Nanobody side chains at an exposed strand of ribosomal protein L7ae

An exposed β-strand offers backbone groups that need hydrogen-bond partners once water is displaced. At this site on the Bacillota 50S ribosomal protein L7ae, the strand lies beside a helix, and a binder must cover their nonpolar side chains while accommodating nearby charges of both signs. All structures and binding changes described here come from computation, not measurement.

Target sequence: MSKIGAYVGLAQRSGSVLYGEDIICEKKNLAKVVLVSSTATDKYKERILKKMSCPVYIVDGLGEALHREGVNAIAITNDNLAKAVVGVLR

Starting nanobody: QVQLVESGGGLVQAGGSLRLSCAASGRISSSYAMGWFRQAPGKEREFVAAISWGESVTYYADSVKGRFTISRDNAKNTVYLQMNSLKPEDTAVYYCAASRLFGRDWNEDYVDYWGQGTQVTVSS

Predicted starting complex, target first:
Amino acid sequence: MSKIGAYVGLAQRSGSVLYGEDIICEKKNLAKVVLVSSTATDKYKERILKKMSCPVYIVDGLGEALHREGVNAIAITNDNLAKAVVGVLR
Amino acid sequence: QVQLVESGGGLVQAGGSLRLSCAASGRISSSYAMGWFRQAPGKEREFVAAISWGESVTYYADSVKGRFTISRDNAKNTVYLQMNSLKPEDTAVYYCAASRLFGRDWNEDYVDYWGQGTQVTVSS
């Protein structure tokens, strides 16, 4: 299990994840960190960055960590889990 | 592995200009934001400016806004800091920085890679 997969999995199981740009932006006050796939387009990455007040992290292997295809971005809504994910990814 | 090498520092009189360059070796992909920090003698390192991986989002410290301009050329893996209207208080070692993590509160804890630093001295 990858390091990102462990903490992302914990966030998923605890209901602390928002999936996709539309929901993340709608509920942006809940987002503590946004993870954006490195395979997403530069326009997508820049668009999300401009809308967020929390940090944005460009991550490899996001779909694999989520066990879901077609998701280019998630937000983690729990502060402690967000810090843990950033600490592991770095 | 990424290595960052700054250049363009030197001695300049107040009111003058300098352009710093930071060349990245290795693979700096569109996944890295780039920026500059500086450290004056006896002070903690402080944020100066940052630019997103796609070049369209920039942030500046209040103390340099309007005087400094950050830019990047992804084809050359190079980030630049144009410093105009320089003041003695701009005297510092300037460090290039790269990070996959980026946001409005970009700080040194976010930085994945640092350059060696280049000295900028502004005489009155």

Numbering runs sequentially along each chain, with no antibody scheme. Initially, the nanobody's CDR3 follows the target strand from Pro55 to Ile58, CDR2 meets the helix around target Glu46 and Leu49, and CDR1 touches target Ile58. Each swap is made in the binder, and each mutant is compared with the parent sequence, meaning the best design so far.

With Val57→Ala/Ser99→Asn/Phe102→Pro, the binder is expected to bind far less tightly. In the parent, Val57 rests against target Leu49 and Lys50, Ser99 has no steady contact, and Phe102 touches target Leu49 while pairing its backbone with target Val56. The mutant cannot be placed reliably. Proline lacks an amide hydrogen and could disrupt that pairing, but the three effects cannot be separated.

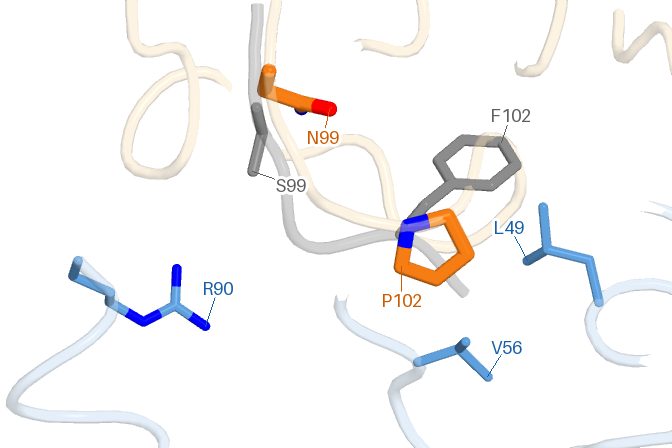
Phe102→Pro and Ser99→Asn near target Leu49, Val56 and Arg90, with old side chains gray, new ones orange and target residues blue. The close-ups each come from a single predicted structure, whose polar contacts are dashed; the text counts only contacts that most of the models share.

The Leu101→Trp mutant looks like a worse binder than the parent sequence in the model. Leucine lies against target Pro55 and Tyr57, and the indole also reaches Val33, Val56, Val86 and Leu89. However, binder Ser56 and Arg100 each lose a hydrogen bond, suggesting that fitting the larger ring disturbs other parts of this interface.

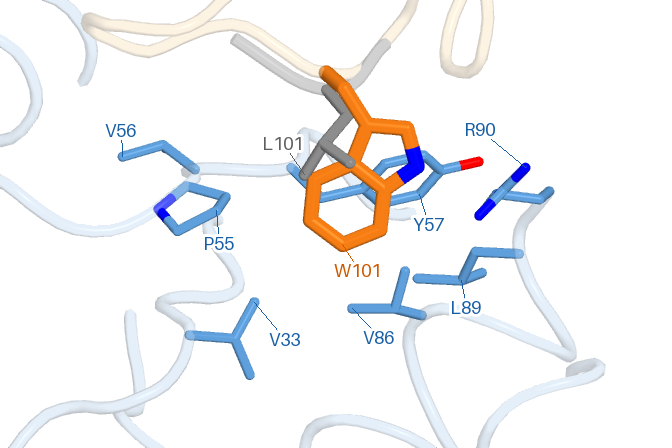
Leu101→Trp among target Val33, Pro55, Tyr57, Val86 and Leu89.

For Arg100→Leu, the predicted change in binding is a large decrease. Leucine preserves the packing against target Tyr57 and the backbone pairing with Ile58. It cannot supply arginine's additional hydrogen bond to the Ile58 backbone or its salt bridge to target Asp60, which probably accounts for the loss.

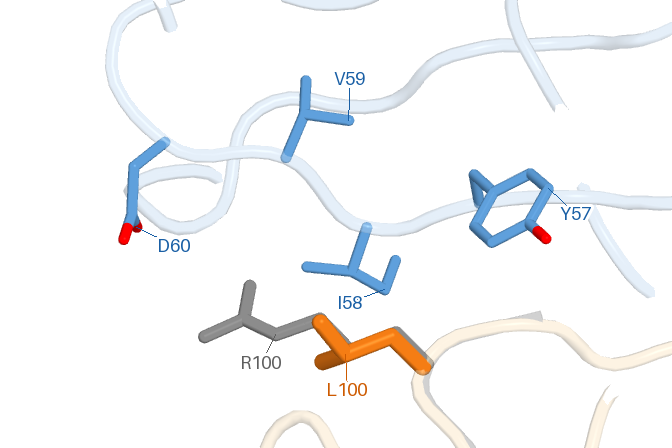
Arg100→Leu beside target Tyr57, Ile58 and Asp60.

In the Arg100→Tyr mutant, the computed association is far weaker than in the parent sequence. No dependable arrangement emerges, so the new contacts are unknown. A neutral phenol is presumably a poor substitute for a flexible cation that reaches both target Asp60 and the strand backbone.

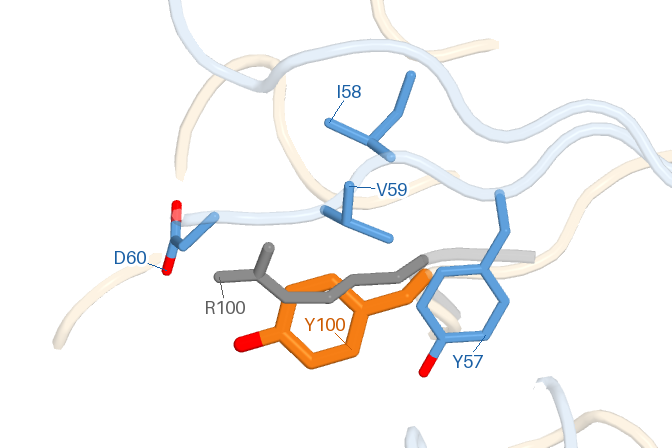
Arg100→Tyr with target Tyr57 through Asp60.

With Asp105→Leu, the binder's predicted hold loosens greatly. Neither residue makes steady contact with the target, yet hydrogen bonds disappear between the binder's Ser56 backbone and target Glu46, and between binder Arg100 and the target's Ile58 backbone. Local contacts do not explain this; aspartate may help maintain the shape of CDR3.

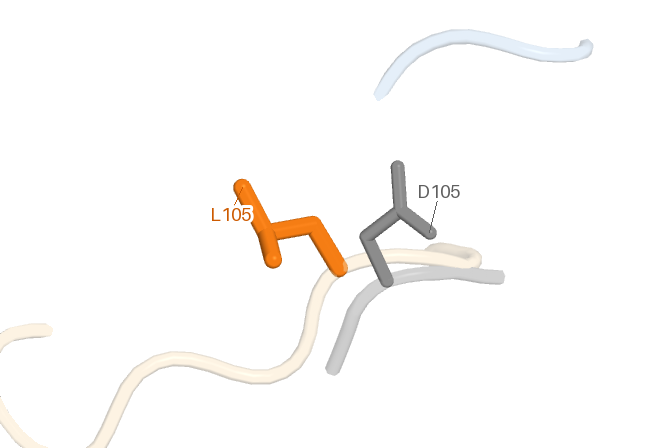
Asp105→Leu, with no target residue near enough to draw.

The Ser31→Asn mutant's modelled affinity is higher than that of the parent sequence. Serine touches only target Ile58. Asparagine keeps that contact, adds packing against target Ser38 and hydrogen-bonds to Lys45, so its longer, polar side chain seems suited to spanning strand and helix. This swap is carried forward.

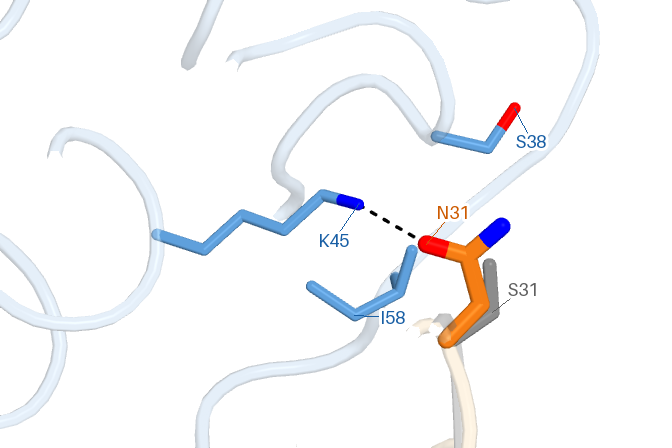
Ser31→Asn among target Ser38, Lys45 and Ile58.

With Asn31→Asp/Leu101→Phe/Tyr110→Gly, binding is expected to be much weaker. Asp31 forms a salt bridge with target Lys45, but loses asparagine's packing and sits near the like charge of target Asp60. Phe101 keeps leucine's partners, while Gly110 gives up the packing and backbone hydrogen bond that tyrosine makes with target Arg90. Repulsion and lost packing could both contribute.

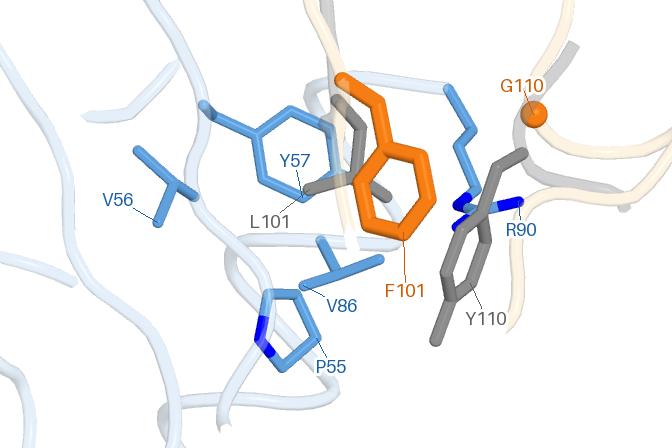
Leu101→Phe and Tyr110→Gly near target Pro55, Tyr57 and Arg90.

The Phe102→Tyr mutant is predicted to be a better binder than the parent sequence. Both rings lie against target Leu49, and both backbones pair with target Val56, so the contacts leave the gain unexplained. The hydroxyl may suit a partly solvated position. Tyr102 joins Asn31 in the parent sequence.

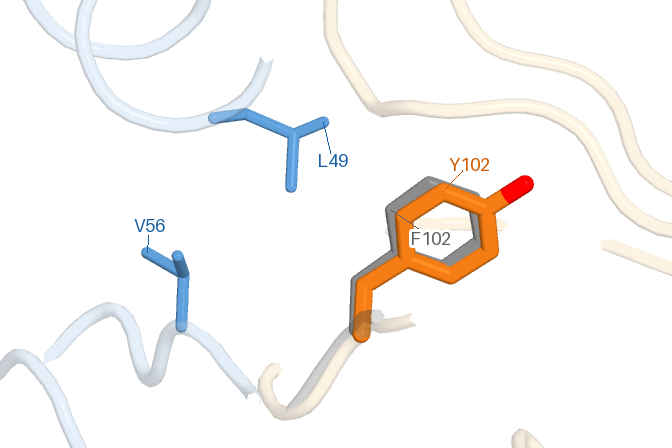
Phe102→Tyr beside target Leu49 and Val56.

For Glu55→Lys/Leu101→Trp/Gly103→Thr, computed binding shows essentially no change. Binder residue 55 only grazes target Glu46 with either charge. Trp101 again spreads across the nonpolar patch, and Thr103 settles against target Pro55, which glycine hardly reaches. Meanwhile binder Trp53 loses its packing with target Leu49, Val56 and Ile58, perhaps cancelling those gains. These swaps are not kept.

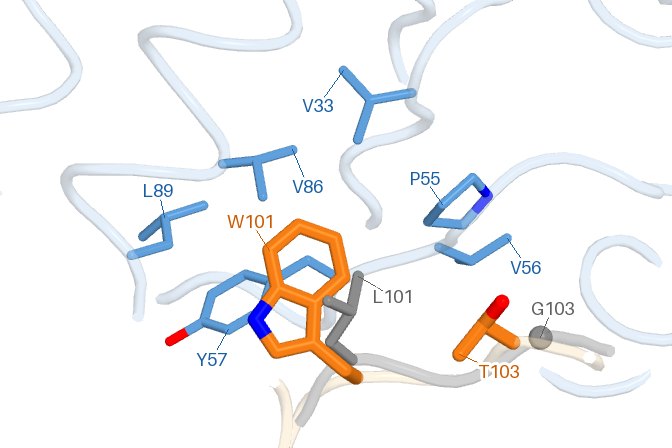
Leu101→Trp and Gly103→Thr with target Val33, Pro55, Tyr57, Val86 and Leu89.

In the Tyr110→Phe mutant, the modelled association is about as strong as in the parent sequence. The ring's packing shifts from target Arg90 to Pro55, while the backbone hydrogen bond to Arg90 survives. The hydroxyl therefore appears dispensable here, though the parent retains tyrosine.

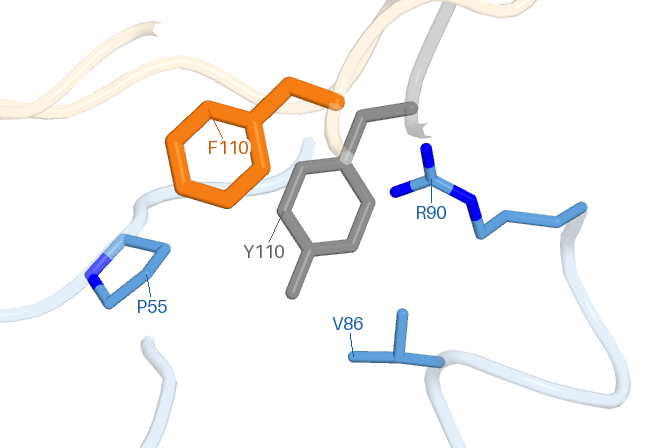
Tyr110→Phe near target Pro55, Val86 and Arg90.

With Arg100→Lys, the predicted grip on the target loosens. Lysine keeps the salt bridge to target Asp60, the packing with Tyr57 and the backbone pairing with Ile58, but lacks the additional hydrogen bond to the Ile58 backbone. The penalty is smaller than for leucine or tyrosine, suggesting that charge does part of the job and arginine's branched hydrogen-bond donors add to it.

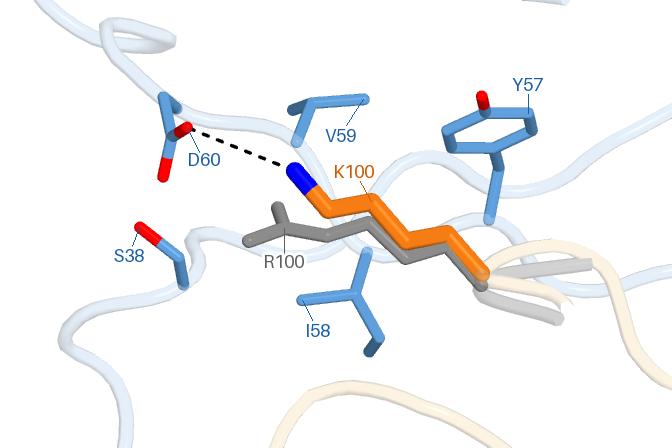
Arg100→Lys with target Ser38, Tyr57, Ile58 and Asp60.

The Tyr102→Arg mutant's computed affinity is far lower than the parent's. Tyrosine covers target Leu49 and pairs with the Val56 backbone, whereas the arginine mutant has no trustworthy placement. A flexible, charged side chain probably fits poorly where a ring meets this nonpolar surface.

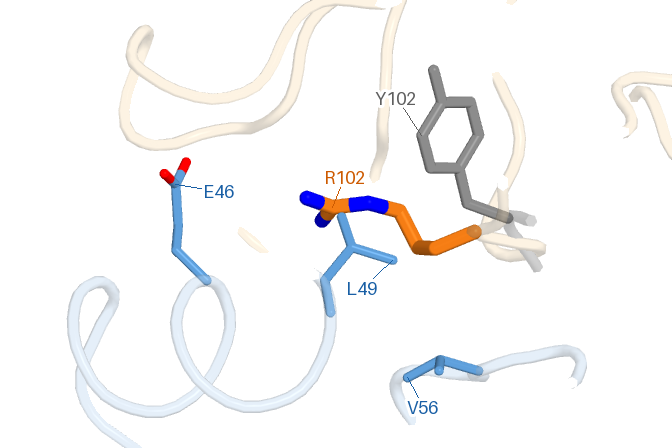
Tyr102→Arg near target Glu46, Leu49 and Val56.

With Tyr102→Trp, the nanobody is expected to bind less tightly. The contacts with target Leu49 and Val56 persist, but binder Trp53 no longer rests against Val56. Since the two binder rings share this surface, a bulkier one at 102 may crowd its neighbor.

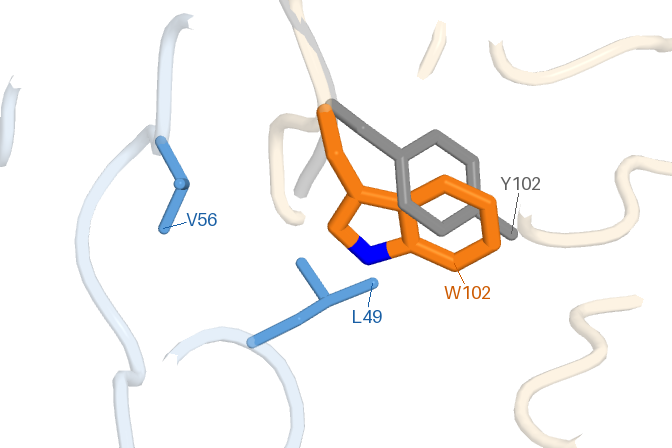
Tyr102→Trp beside target Leu49 and Val56.

The Ser56→Arg mutant looks, by prediction, like a poorer binder than the parent sequence. Serine hydrogen-bonds to target Glu46 through both backbone and side chain. Arginine keeps the backbone bond and lies against the glutamate without forming a salt bridge. A well-placed hydroxyl seems more useful here than an opposite charge on a long tether.

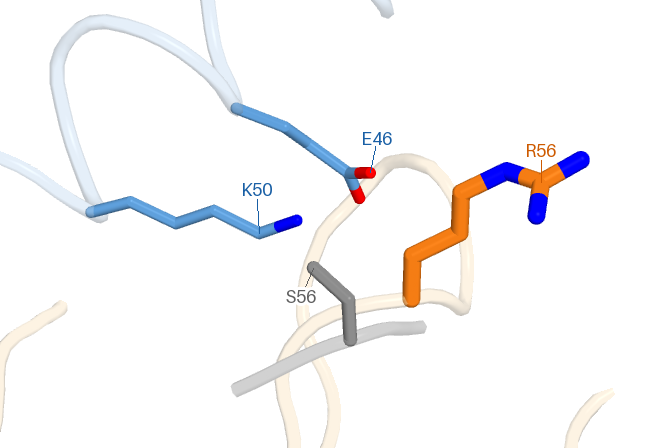
Ser56→Arg with target Glu46 and Lys50.

For Gly103→Lys, the calculation gives a decrease in binding. Lysine turns a marginal touch on target Pro55 into packing, and binder Arg100 gains packing with target Ile58, but binder Asp109 loses its backbone hydrogen bond to target Arg90. The long cation may unsettle that part of the loop.

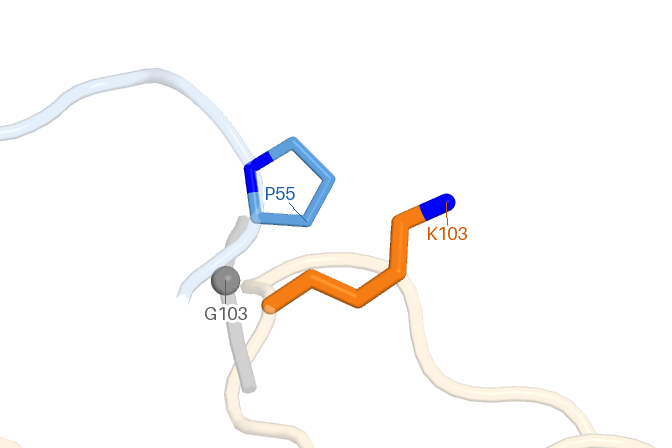
Gly103→Lys next to target Pro55.

In the Leu101→Trp/Gly103→Thr/Asp112→His mutant, the predicted association is stronger than in the parent sequence. Trp101 extends leucine's packing to target Val33, Val56, Val86 and Leu89, now also hydrogen-bonding to the Leu89 backbone, and Thr103 rests on target Pro55. His112 trades aspartate's salt bridge with target Arg90 for packing against Tyr57 and another hydrogen bond to the Leu89 backbone. Binder Asp109 now makes a salt bridge to Arg90 in place of its backbone bond, while binder Ser56 loses its backbone bond to target Glu46.

All three swaps are carried forward. The earlier mutant combining Trp101 and Thr103 with Lys55 gives no predicted gain, so His112 may help the indole settle, but that comparison also changes binder position 55, and histidine is never tested alone.

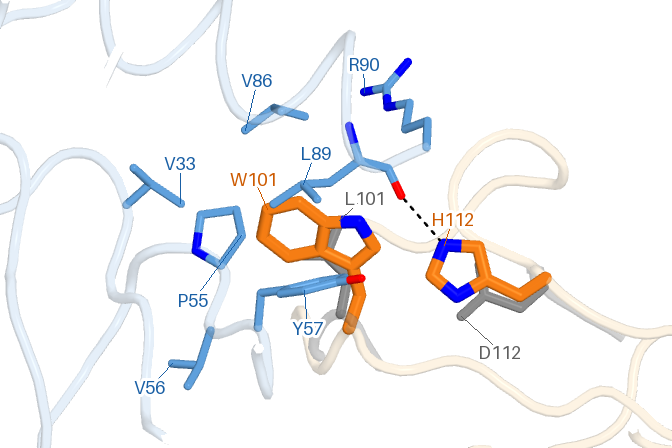
Leu101→Trp and Asp112→His among target Val33, Pro55, Tyr57, Val86, Leu89 and Arg90.

With Gly54→Ala/Tyr102→Arg/Tyr110→Arg, the modelled hold weakens sharply. In the parent, the Gly54 backbone bonds to target Glu46, Tyr102 engages target Leu49 and Val56, and Tyr110 lies against target Pro55 and Arg90. The mutant yields no reliable complex. Arg102 could be sufficient, given its earlier effect alone, although the other swaps may contribute.

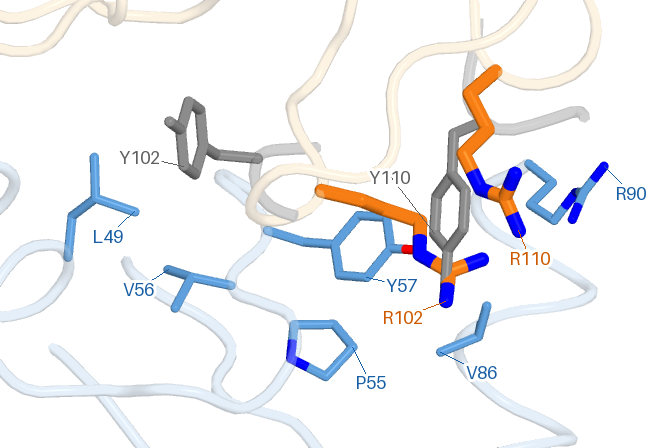
Tyr102→Arg and Tyr110→Arg near target Leu49, Pro55, Val56 and Arg90.

The best design overall carries Ser31→Asn/Leu101→Trp/Phe102→Tyr/Gly103→Thr/Asp112→His. It is predicted to bind far better than the starting nanobody, and its interface is modelled with confidence.

Final sequence: QVQLVESGGGLVQAGGSLRLSCAASGRISSNYAMGWFRQAPGKEREFVAAISWGESVTYYADSVKGRFTISRDNAKNTVYLQMNSLKPEDTAVYYCAASRWYTRDWNEDYVHYWGQGTQVTVSS

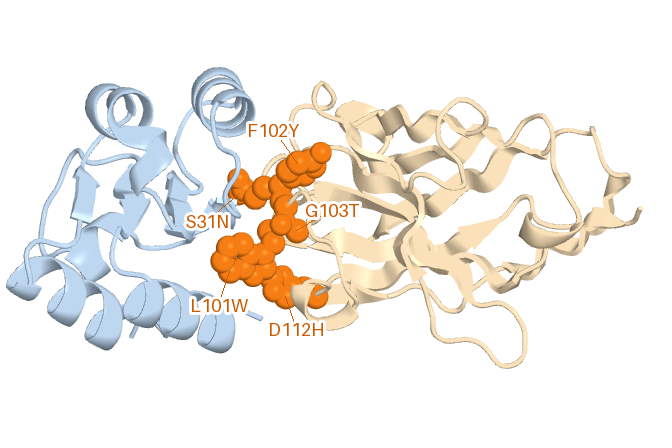
The final complex, with the target pale blue, the binder pale orange and side chains that differ from the start as orange spheres.

The predictions favor a binder whose CDR3 backbone, at positions 100 and 102, pairs with target Ile58 and Val56. Position 100 does best with arginine, which reaches both target Asp60 and the strand backbone. Position 102 prefers a single aromatic ring, especially tyrosine, against target Leu49. Tryptophan at 101 covers the patch extending to target Val86 and Leu89, but is favored only in the combination with Thr103 and His112. Along the helix, the preferred design places Asn31 by target Lys45 and small hydrogen-bonding residues at 52, 54 and 56 around target Glu46, with binder Trp53 and Val57 covering target Leu49.

The same predictions argue against removing the binder's positive charge at 100, putting arginine or tryptophan at 102, adding long cations at 56 or 103, or replacing Asp105 with leucine, even though it makes no steady target contact. Extra packing appears worthwhile only when the surrounding contacts are preserved or compensated.